The site on this target, a putative pterin-4-alpha-carbinolamine dehydratase from Actinomycetota, posed a mixed chemical problem. A binder had to accommodate hydrophobic side chains, exposed backbone groups and a helix with acidic and basic residues close together.

Target sequence: MSTLDDDAVASALAGLAWEREGNELVKTVKLKDFAQAMRFVNAVAEAAEAANHHPDISISWNTVRLQLSTHSAGGITQKDLDLARRIDGLG

Starting antibody Fv: VH: EVQLQQSGPVLVKPGASVKISCKASGYIFIFSFMHWVRQSNGKSLEWIGRIDTNNDNTSYKHNFKDKASLTVDKSSSTAYMELHSLTSEDSAVYYCARSANDYWGQGTTLTVSS VL: QAVVTQESALTTSPGETVTLTCRSSTGAITTSNDVNWVQEKPDHLFTGLIAGVTERLPGVPARFSGSLIGDKAALTITGAQTEDEAIYFCALFEGATLVFGGGTKLTVL

Structure prediction before any mutation:
């Protein structure tokens, strides 16, 4: 699994509701309440298990922060982009 | 199931403005972009722009940046496109589409006629 | 401004494998272009098939697959069915702009 160069990541992010911070893709969502935040987190967990690729997930009351990276590669890979797109499509 | 329900057909005179709505259901509205696309002459598709429904950030195709204004109402899970200074060349079917172009509204026919 | 080119029309038969292609005027298509494939059926019924060049969207039949072939993106239908008769669009990002191809009319006889 090879990391993507900076230009490739920037181009792919044009179609994703995620931002880059260093070697990670980051998405922060503020939901209506804690119940909605947990619903979102559980939907993310299902997509991550299906992809066998998992974000770091932080929850603070109604705010969820997701961080995607491929630790074994030391950066952002196509697996991160694919999961990011799936997460953008969750309901 | 995911559904995008658009407002009905519109007939207007040149120079008018119109606002087309796209009500989303079956998913969490703020998770994705909403794209707007038009189809002229029954075939070609033209991307107008998109809005990030979480933070209201917009991006437009250059030739539409003065023609279209995209907004959202999070409380009603509804995206809007306002079209300005209409001419007969703007007559088309207009669609909303969710991220990845996976789900589309039924289309809104706009007819601009003198 | 980028131009995205598709075959205008293709004809196939039930059970056959058919491949539709998508080419960009600005260069080779890569995974960074985030290619989507969309199906239009009669009465303006649009549905997504493929995203991210290769990712089949939920509910899409397994006979549909996406790939890169040389400099192009491709949609392959393995074992075409009569209900696959439709217009197929590819869409890709060139920078911040989403660009649609002209569409391929697939006829299944």
């Amino acid at each position: 699994m090879s990391t993507l160069d900076d230009d490739a990541v920037a181009s792919a992010l044009a179609g994703l509701a995620w931002e880059r911070e260093g070697n990670e893709l980051v998405k922060t969502v503020k939901l209506k309440d804690f119940a909605q935040a947990m619903r979102f987190v559980n939907a993310v967990a299902e997509a991550a298990e299906a992809a066998n690729h998992h974000p770091d997930i932080s929850i603070s009351w109604n705010t969820v922060r997701l961080q995607l990276s491929t630790h074994s590669a030391g950066g952002i890979t196509q697996k991160d982009l694919d999961l990011a797109r799936r997460i953008d499509g969750l309901g | 199931e995911v559904q995008l329900q658009q407002s009905g057909p519109v007939l207007v005179k040149p120079g008018a403005s119109v606002k087309i709505s796209c009500k989303a259901s079956g998913y969490i509205f703020i998770f994705s972009f909403m794209h707007w696309v038009r189809q002229s002459n029954g075939k070609s598709l033209e991307w107008i722009g998109r809005i990030d429904t979480n933070n209201d950030n917009t991006s437009y195709k250059h030739n539409f940046k003065d023609k279209a204004s995209l907004t959202v109402d999070k409380s009603s899970s509804t995206a809007y496109m306002e079209l300005h200074s209409l001419t007969s060349e703007d007559s088309a079917v207009y669609y909303c589409a969710r991220s990845a172009n996976d789900y589309w509204g039924q289309g809104t026919t706009l007819t601009v006629s003198s | 401004q980028a131009v995205v080119t598709q075959e205008s029309a293709l004809t196939t038969s039930p059970g056959e494998t058919v491949t539709l292609t998508c080419r960009s005027s600005t260069g080779a298509i890569t995974t960074s272009n985030d290619v989507n494939w969309v199906q239009e059926k009669p009465d303006h019924l649009f549905t997504g098939l493929i995203a991210g060049v290769t990712e089949r969207l939920p509910g899409v039949p397994a006979r549909f697959s996406g790939s890169l072939i040389g400099d192009k993106a491709a949609l392959t239908i393995t074992g075409a069915q009569t209900e696959d008769e439709a217009i197929y669009f590819c869409a890709l990002f060139e920078g911040a702009t989403l660009v649609f191809g002209g569409g391929t009319k697939l006829t299944v006889l």

Nothing was tested at the bench; all structures and effects on binding were computed predictions. Numbering runs sequentially along each chain. Binder residues are marked HC (heavy chain) or LC (light chain), and unmarked residues belong to the target.

## HC F to L at position 31

Flag on F to L at HC position 31, in CDR-H1: a large predicted affinity gain. Phenylalanine had rested against target V29, L31, F40 and L90. Leucine kept the backbone hydrogen bond to K27 and gave up target L31, but added packing against K27 and D88. HC I28 also reached F40, and LC S32 gained a backbone hydrogen bond to S11. The smaller, flexible hydrophobe probably let the loop seat more closely. This mutant became the current lead.

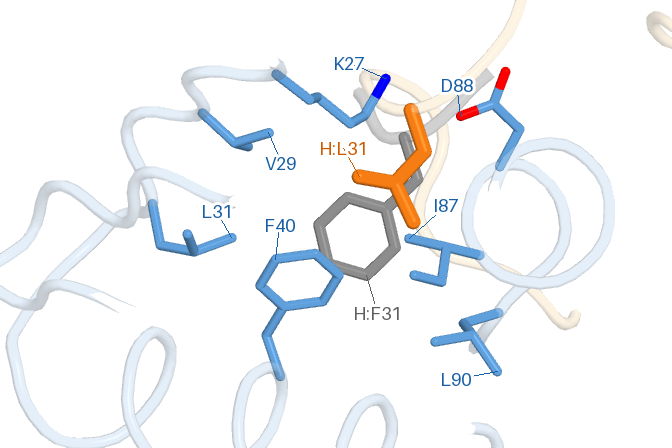
HC F to L at position 31, with the old side chain gray, the new one orange, and target residues including K27, V29, F40 and L90 blue. These views use one predicted model apiece and draw its polar contacts as dashes; the discussion ignores those that don't recur across predictions.

## LC E to S at position 55

With E to S in place at LC position 55, in CDR-L2, predicted binding stayed about level. Glutamate had formed salt bridges with R85 and R86 while lying near acidic D82. Serine only grazed D82 and R85, and the bridge from LC D34 to R85 also disappeared. Relief of repulsion may have offset the lost attraction. The edit was not kept.

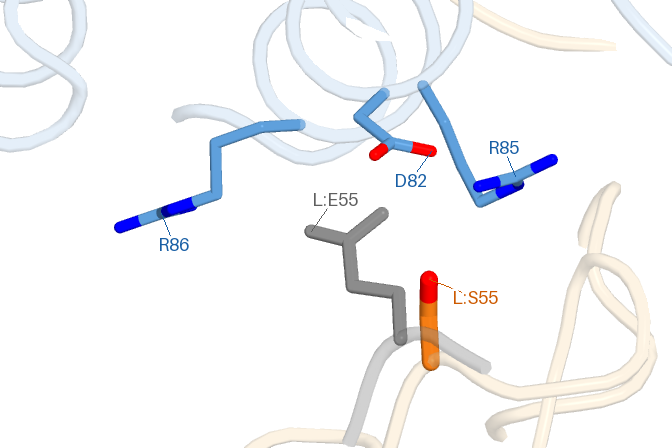
LC E to S at position 55, beside target D82, R85 and R86.

## LC G to D at position 52

Entry for G to D at LC position 52, in CDR-L2. Predicted verdict: impaired binder. Glycine had scarcely met Q78 and R85. Aspartate hydrogen-bonded to Q78 and formed a salt bridge with R85, but brought negative charge near D82. That repulsion, with lost packing of HC I28 against F40 and HC R98 against G89, may have outweighed the new bonds.

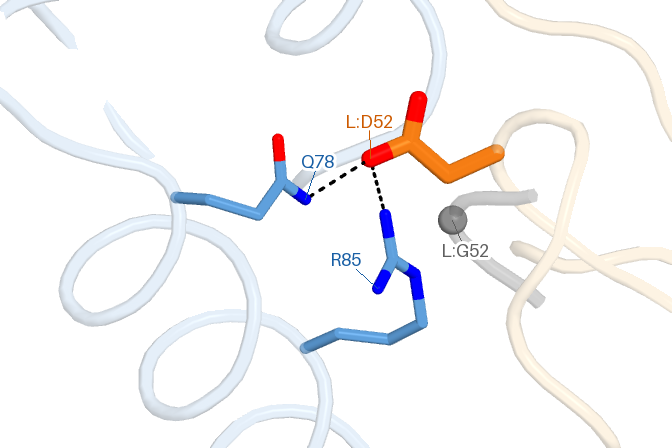
LC G to D at position 52, with target Q78 and R85.

## HC G to A at position 26

Under G to A at HC position 26, in CDR-H1, modelled affinity held roughly steady. Both residues only brushed G91, so the added methyl group had little to engage. HC A100 and LC A51 lost their packing against R85, and LC S32 its bond to S11, without evident cost. The current lead was unchanged.

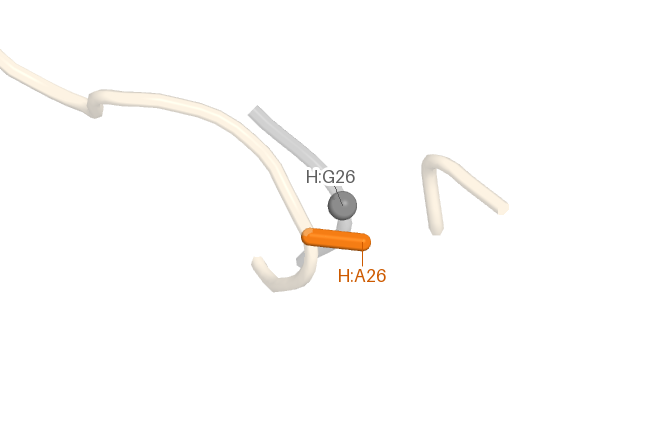
HC G to A at position 26, with no target residue near enough to draw.

## HC L to P at position 31

Summary for L to P at HC position 31: a large predicted setback. Proline still touched K27, V29 and F40, but lost D88, L90 and the backbone hydrogen bond to K27. Nearby, HC I28 lost its backbone bond with L90, while HC I30 and HC S32 lost packing. Proline lacks an amide hydrogen and restricts the backbone, which plausibly unsettled this stretch of CDR-H1.

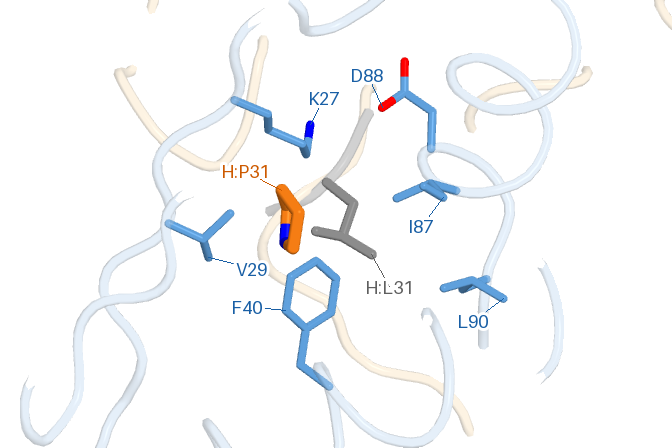
HC L to P at position 31, among target K27, V29, F40, D88 and L90.

## HC F to S at position 33

Given F to S at HC position 33, in CDR-H1, the binder was expected to bind far worse. The aromatic ring had lain across G15, L16 and A17, whereas serine hardly reached A17. HC S32 also came away from D88. A hydrogen bond gained between HC R50 and the A14 backbone apparently could not replace that broad nonpolar cover.

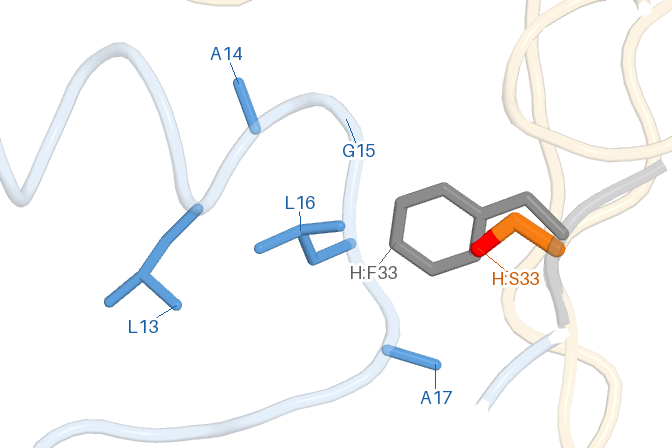
HC F to S at position 33, alongside target L13 through A17.

## HC L to V at position 31

Flag on L to V at HC position 31: a predicted affinity loss. Valine preserved the backbone bond to K27 and contact with V29 and F40, but no longer packed against K27, D88 or L90. HC N54 also traded its bond to T28 for contact with V29. Hydrophobicity alone seemed insufficient, with valine probably too short and phenylalanine too bulky to fit as leucine did.

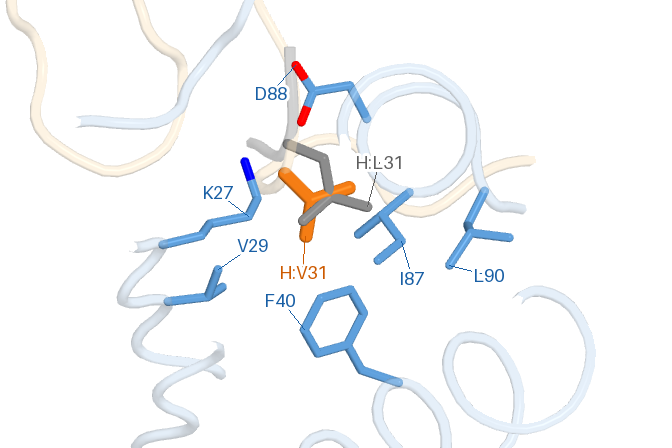
HC L to V at position 31, with target K27, V29, F40, D88 and L90.

## HC R to E at position 98

With R to E in place at HC position 98, in CDR-H3, computed binding fell sharply. Arginine had leaned on G89 and hydrogen-bonded to its backbone. Glutamate, unable to donate such a bond, merely skimmed D88. HC I28 lost F40, and both HC A100 and LC E55 lost interactions with R85, suggesting that the charge reversal disturbed the wider interface.

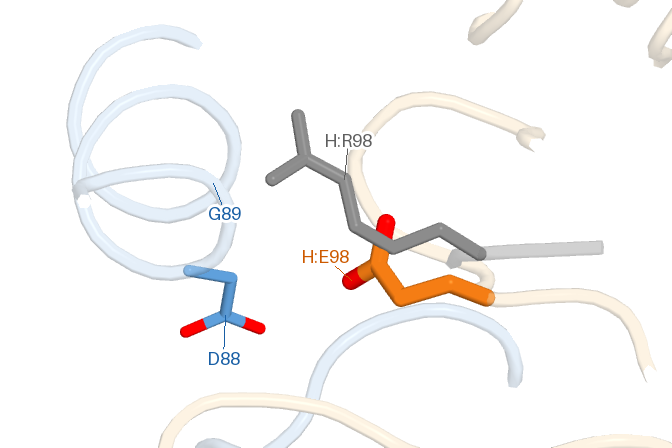
HC R to E at position 98, near target D88 and G89.

## LC E to T at position 55

Entry for E to T at LC position 55. Predicted verdict: roughly equivalent binder. Threonine replaced the salt bridges to R85 and R86 with a hydrogen bond to D82, and LC D34 again lost its bridge to R85. As with serine, removing a charge that both attracted and repelled seemed to balance out. The current lead kept glutamate.

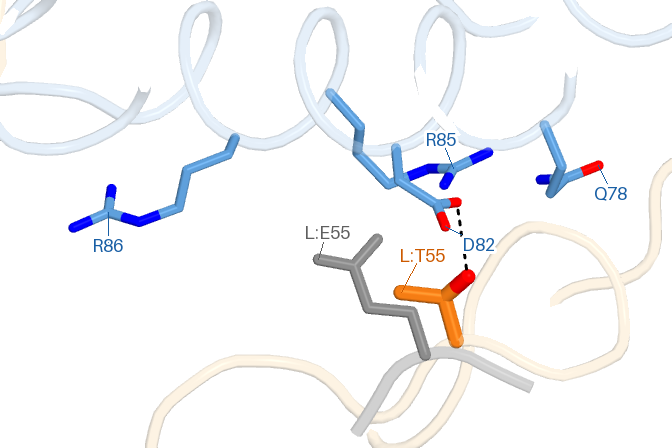
LC E to T at position 55, with target Q78, D82, R85 and R86.

## LC D to R at position 34

Under D to R at LC position 34, in CDR-L1, predicted affinity went up. Aspartate had paired with R85. Arginine instead formed a salt bridge with D82, hydrogen-bonded to Q78 and packed against A12 and L81, while LC T31 gained a bond to Q78. Its reach across both helices apparently outweighed the nearby positive charge of R85 and the lost contact between HC I30 and V29. This mutant became the current lead, retaining HC L31.

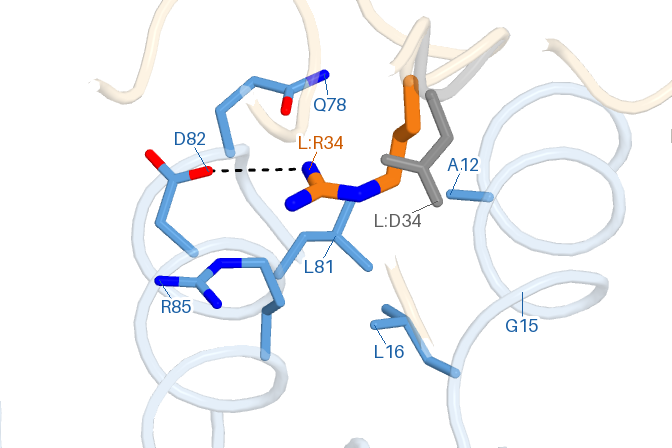
LC D to R at position 34, among target A12, Q78, L81, D82 and R85.

## HC R to I at position 98

Summary for R to I at HC position 98: a predicted setback. Isoleucine lost the bond to the G89 backbone and found no lasting target contact. New hydrogen bonds from HC S99 to G15 and HC A100 to R85 did not compensate. Together with the glutamate mutant, this suggested a need for a long hydrogen-bond donor.

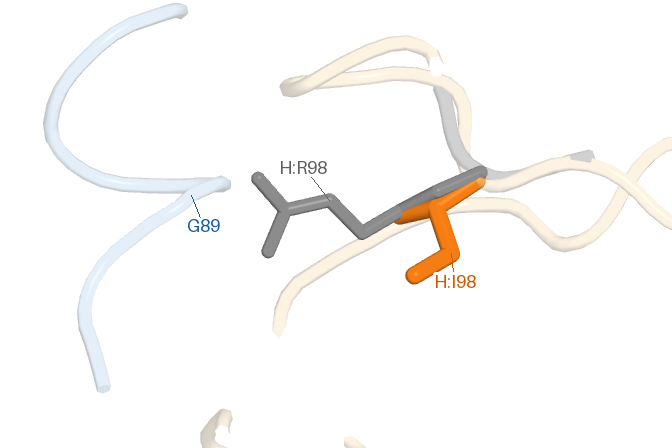
HC R to I at position 98, beside target G89.

## HC N to I at position 54

Given N to I at HC position 54, in CDR-H2, the binder was predicted to bind much worse. Asparagine had hydrogen-bonded to the backbone of T28, on a target strand, which an isoleucine side chain cannot do. The mutant could not be placed reliably on the target, so this explanation remained tentative.

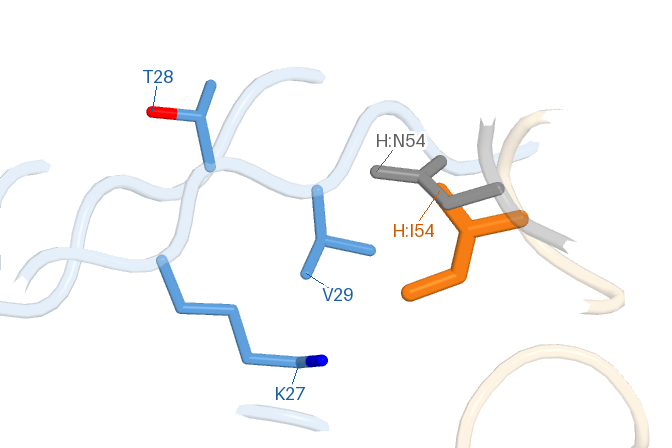
HC N to I at position 54, with target K27, T28 and V29.

## HC F to M at position 33

Flag on F to M at HC position 33: a large predicted affinity loss. Methionine held on to L16 and A17 but not G15. HC R98 lost its bond to G89, and packing disappeared between HC S32 and D88 and between HC A100 and R85. Since serine had also fared badly, the flat ring probably supplied a shape that neither replacement matched.

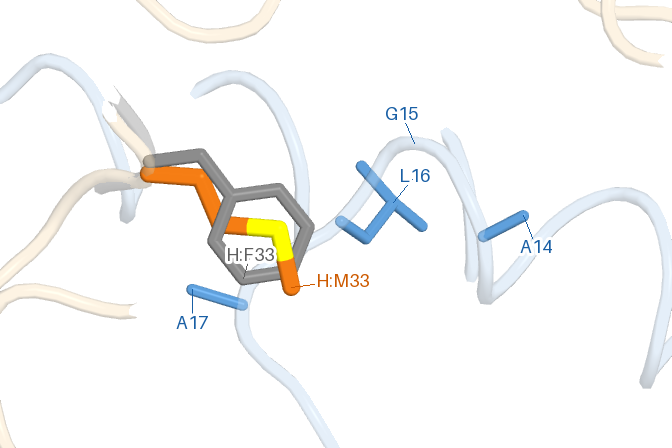
HC F to M at position 33, alongside target A14 through A17.

## HC N to H at position 54

With N to H in place at HC position 54, modelled binding fell. Histidine exchanged the T28 backbone bond for one to the K30 backbone and settled against V29, as did HC I30. These contacts did not clearly explain the decline, though the particular bond to T28 may have mattered.

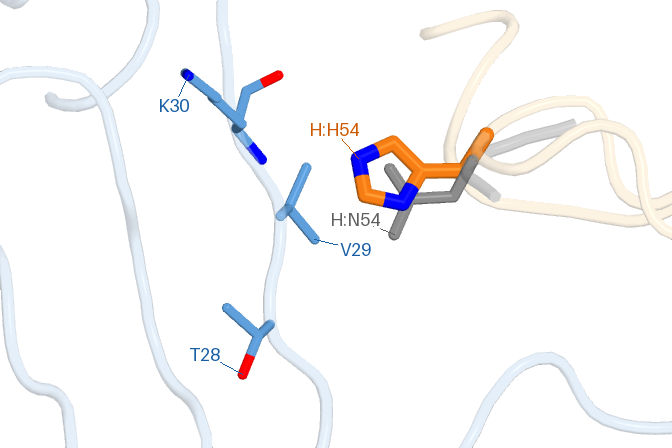
HC N to H at position 54, near target T28, V29 and K30.

## HC N to E at position 54

Entry for N to E at HC position 54. Predicted verdict: severely impaired binder. Glutamate lost the T28 bond and made no persistent contact, while LC R34 gained L16 but parted from L81 and D82. Every replacement here had dropped the T28 bond, suggesting that the short, neutral amide suited this strand best.

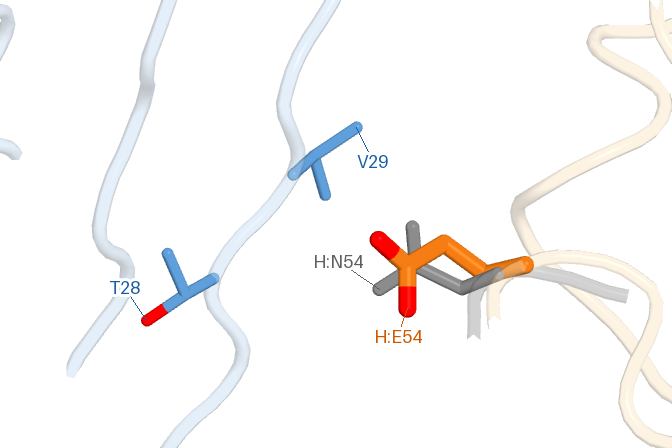
HC N to E at position 54, beside target T28 and V29.

## What the target favored

The best design carried two edits, F to L at HC position 31 and D to R at LC position 34. It was predicted to bind far better than the start, with a confidently modelled interface.

Final sequence: VH: EVQLQQSGPVLVKPGASVKISCKASGYIFILSFMHWVRQSNGKSLEWIGRIDTNNDNTSYKHNFKDKASLTVDKSSSTAYMELHSLTSEDSAVYYCARSANDYWGQGTTLTVSS VL: QAVVTQESALTTSPGETVTLTCRSSTGAITTSNRVNWVQEKPDHLFTGLIAGVTERLPGVPARFSGSLIGDKAALTITGAQTEDEAIYFCALFEGATLVFGGGTKLTVL

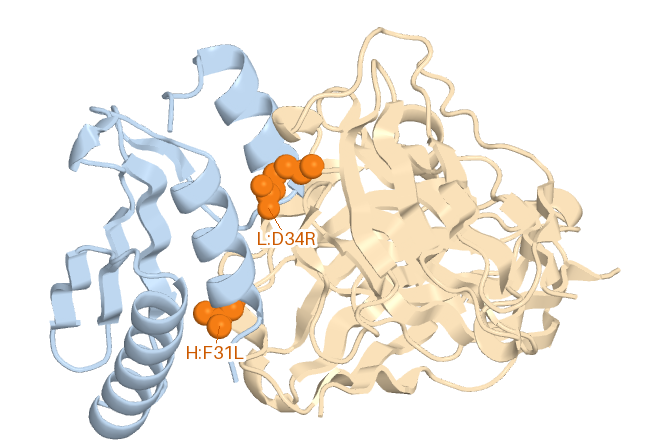
The final complex, with the target pale blue, the binder pale orange and the changed side chains as orange spheres.

The predictions favored a hydrophobic CDR-H1 of specific shape: leucine at HC 31 against V29, F40 and L90, supported by HC I28, and phenylalanine at HC 33 across G15 to A17. They also favored side chains that hydrogen-bonded to the target backbone, namely asparagine at HC 54 for T28 and arginine at HC 98 for G89. At LC 34, they preferred a long, positive side chain that reached D82 while packing along the helices.

LC 55 tolerated small polar residues and HC 26 tolerated alanine, without predicted gain. The predictions argued against proline or valine at HC 31, removing the ring at HC 33, giving up either backbone anchor, and placing an acid at LC 52 beside target D82.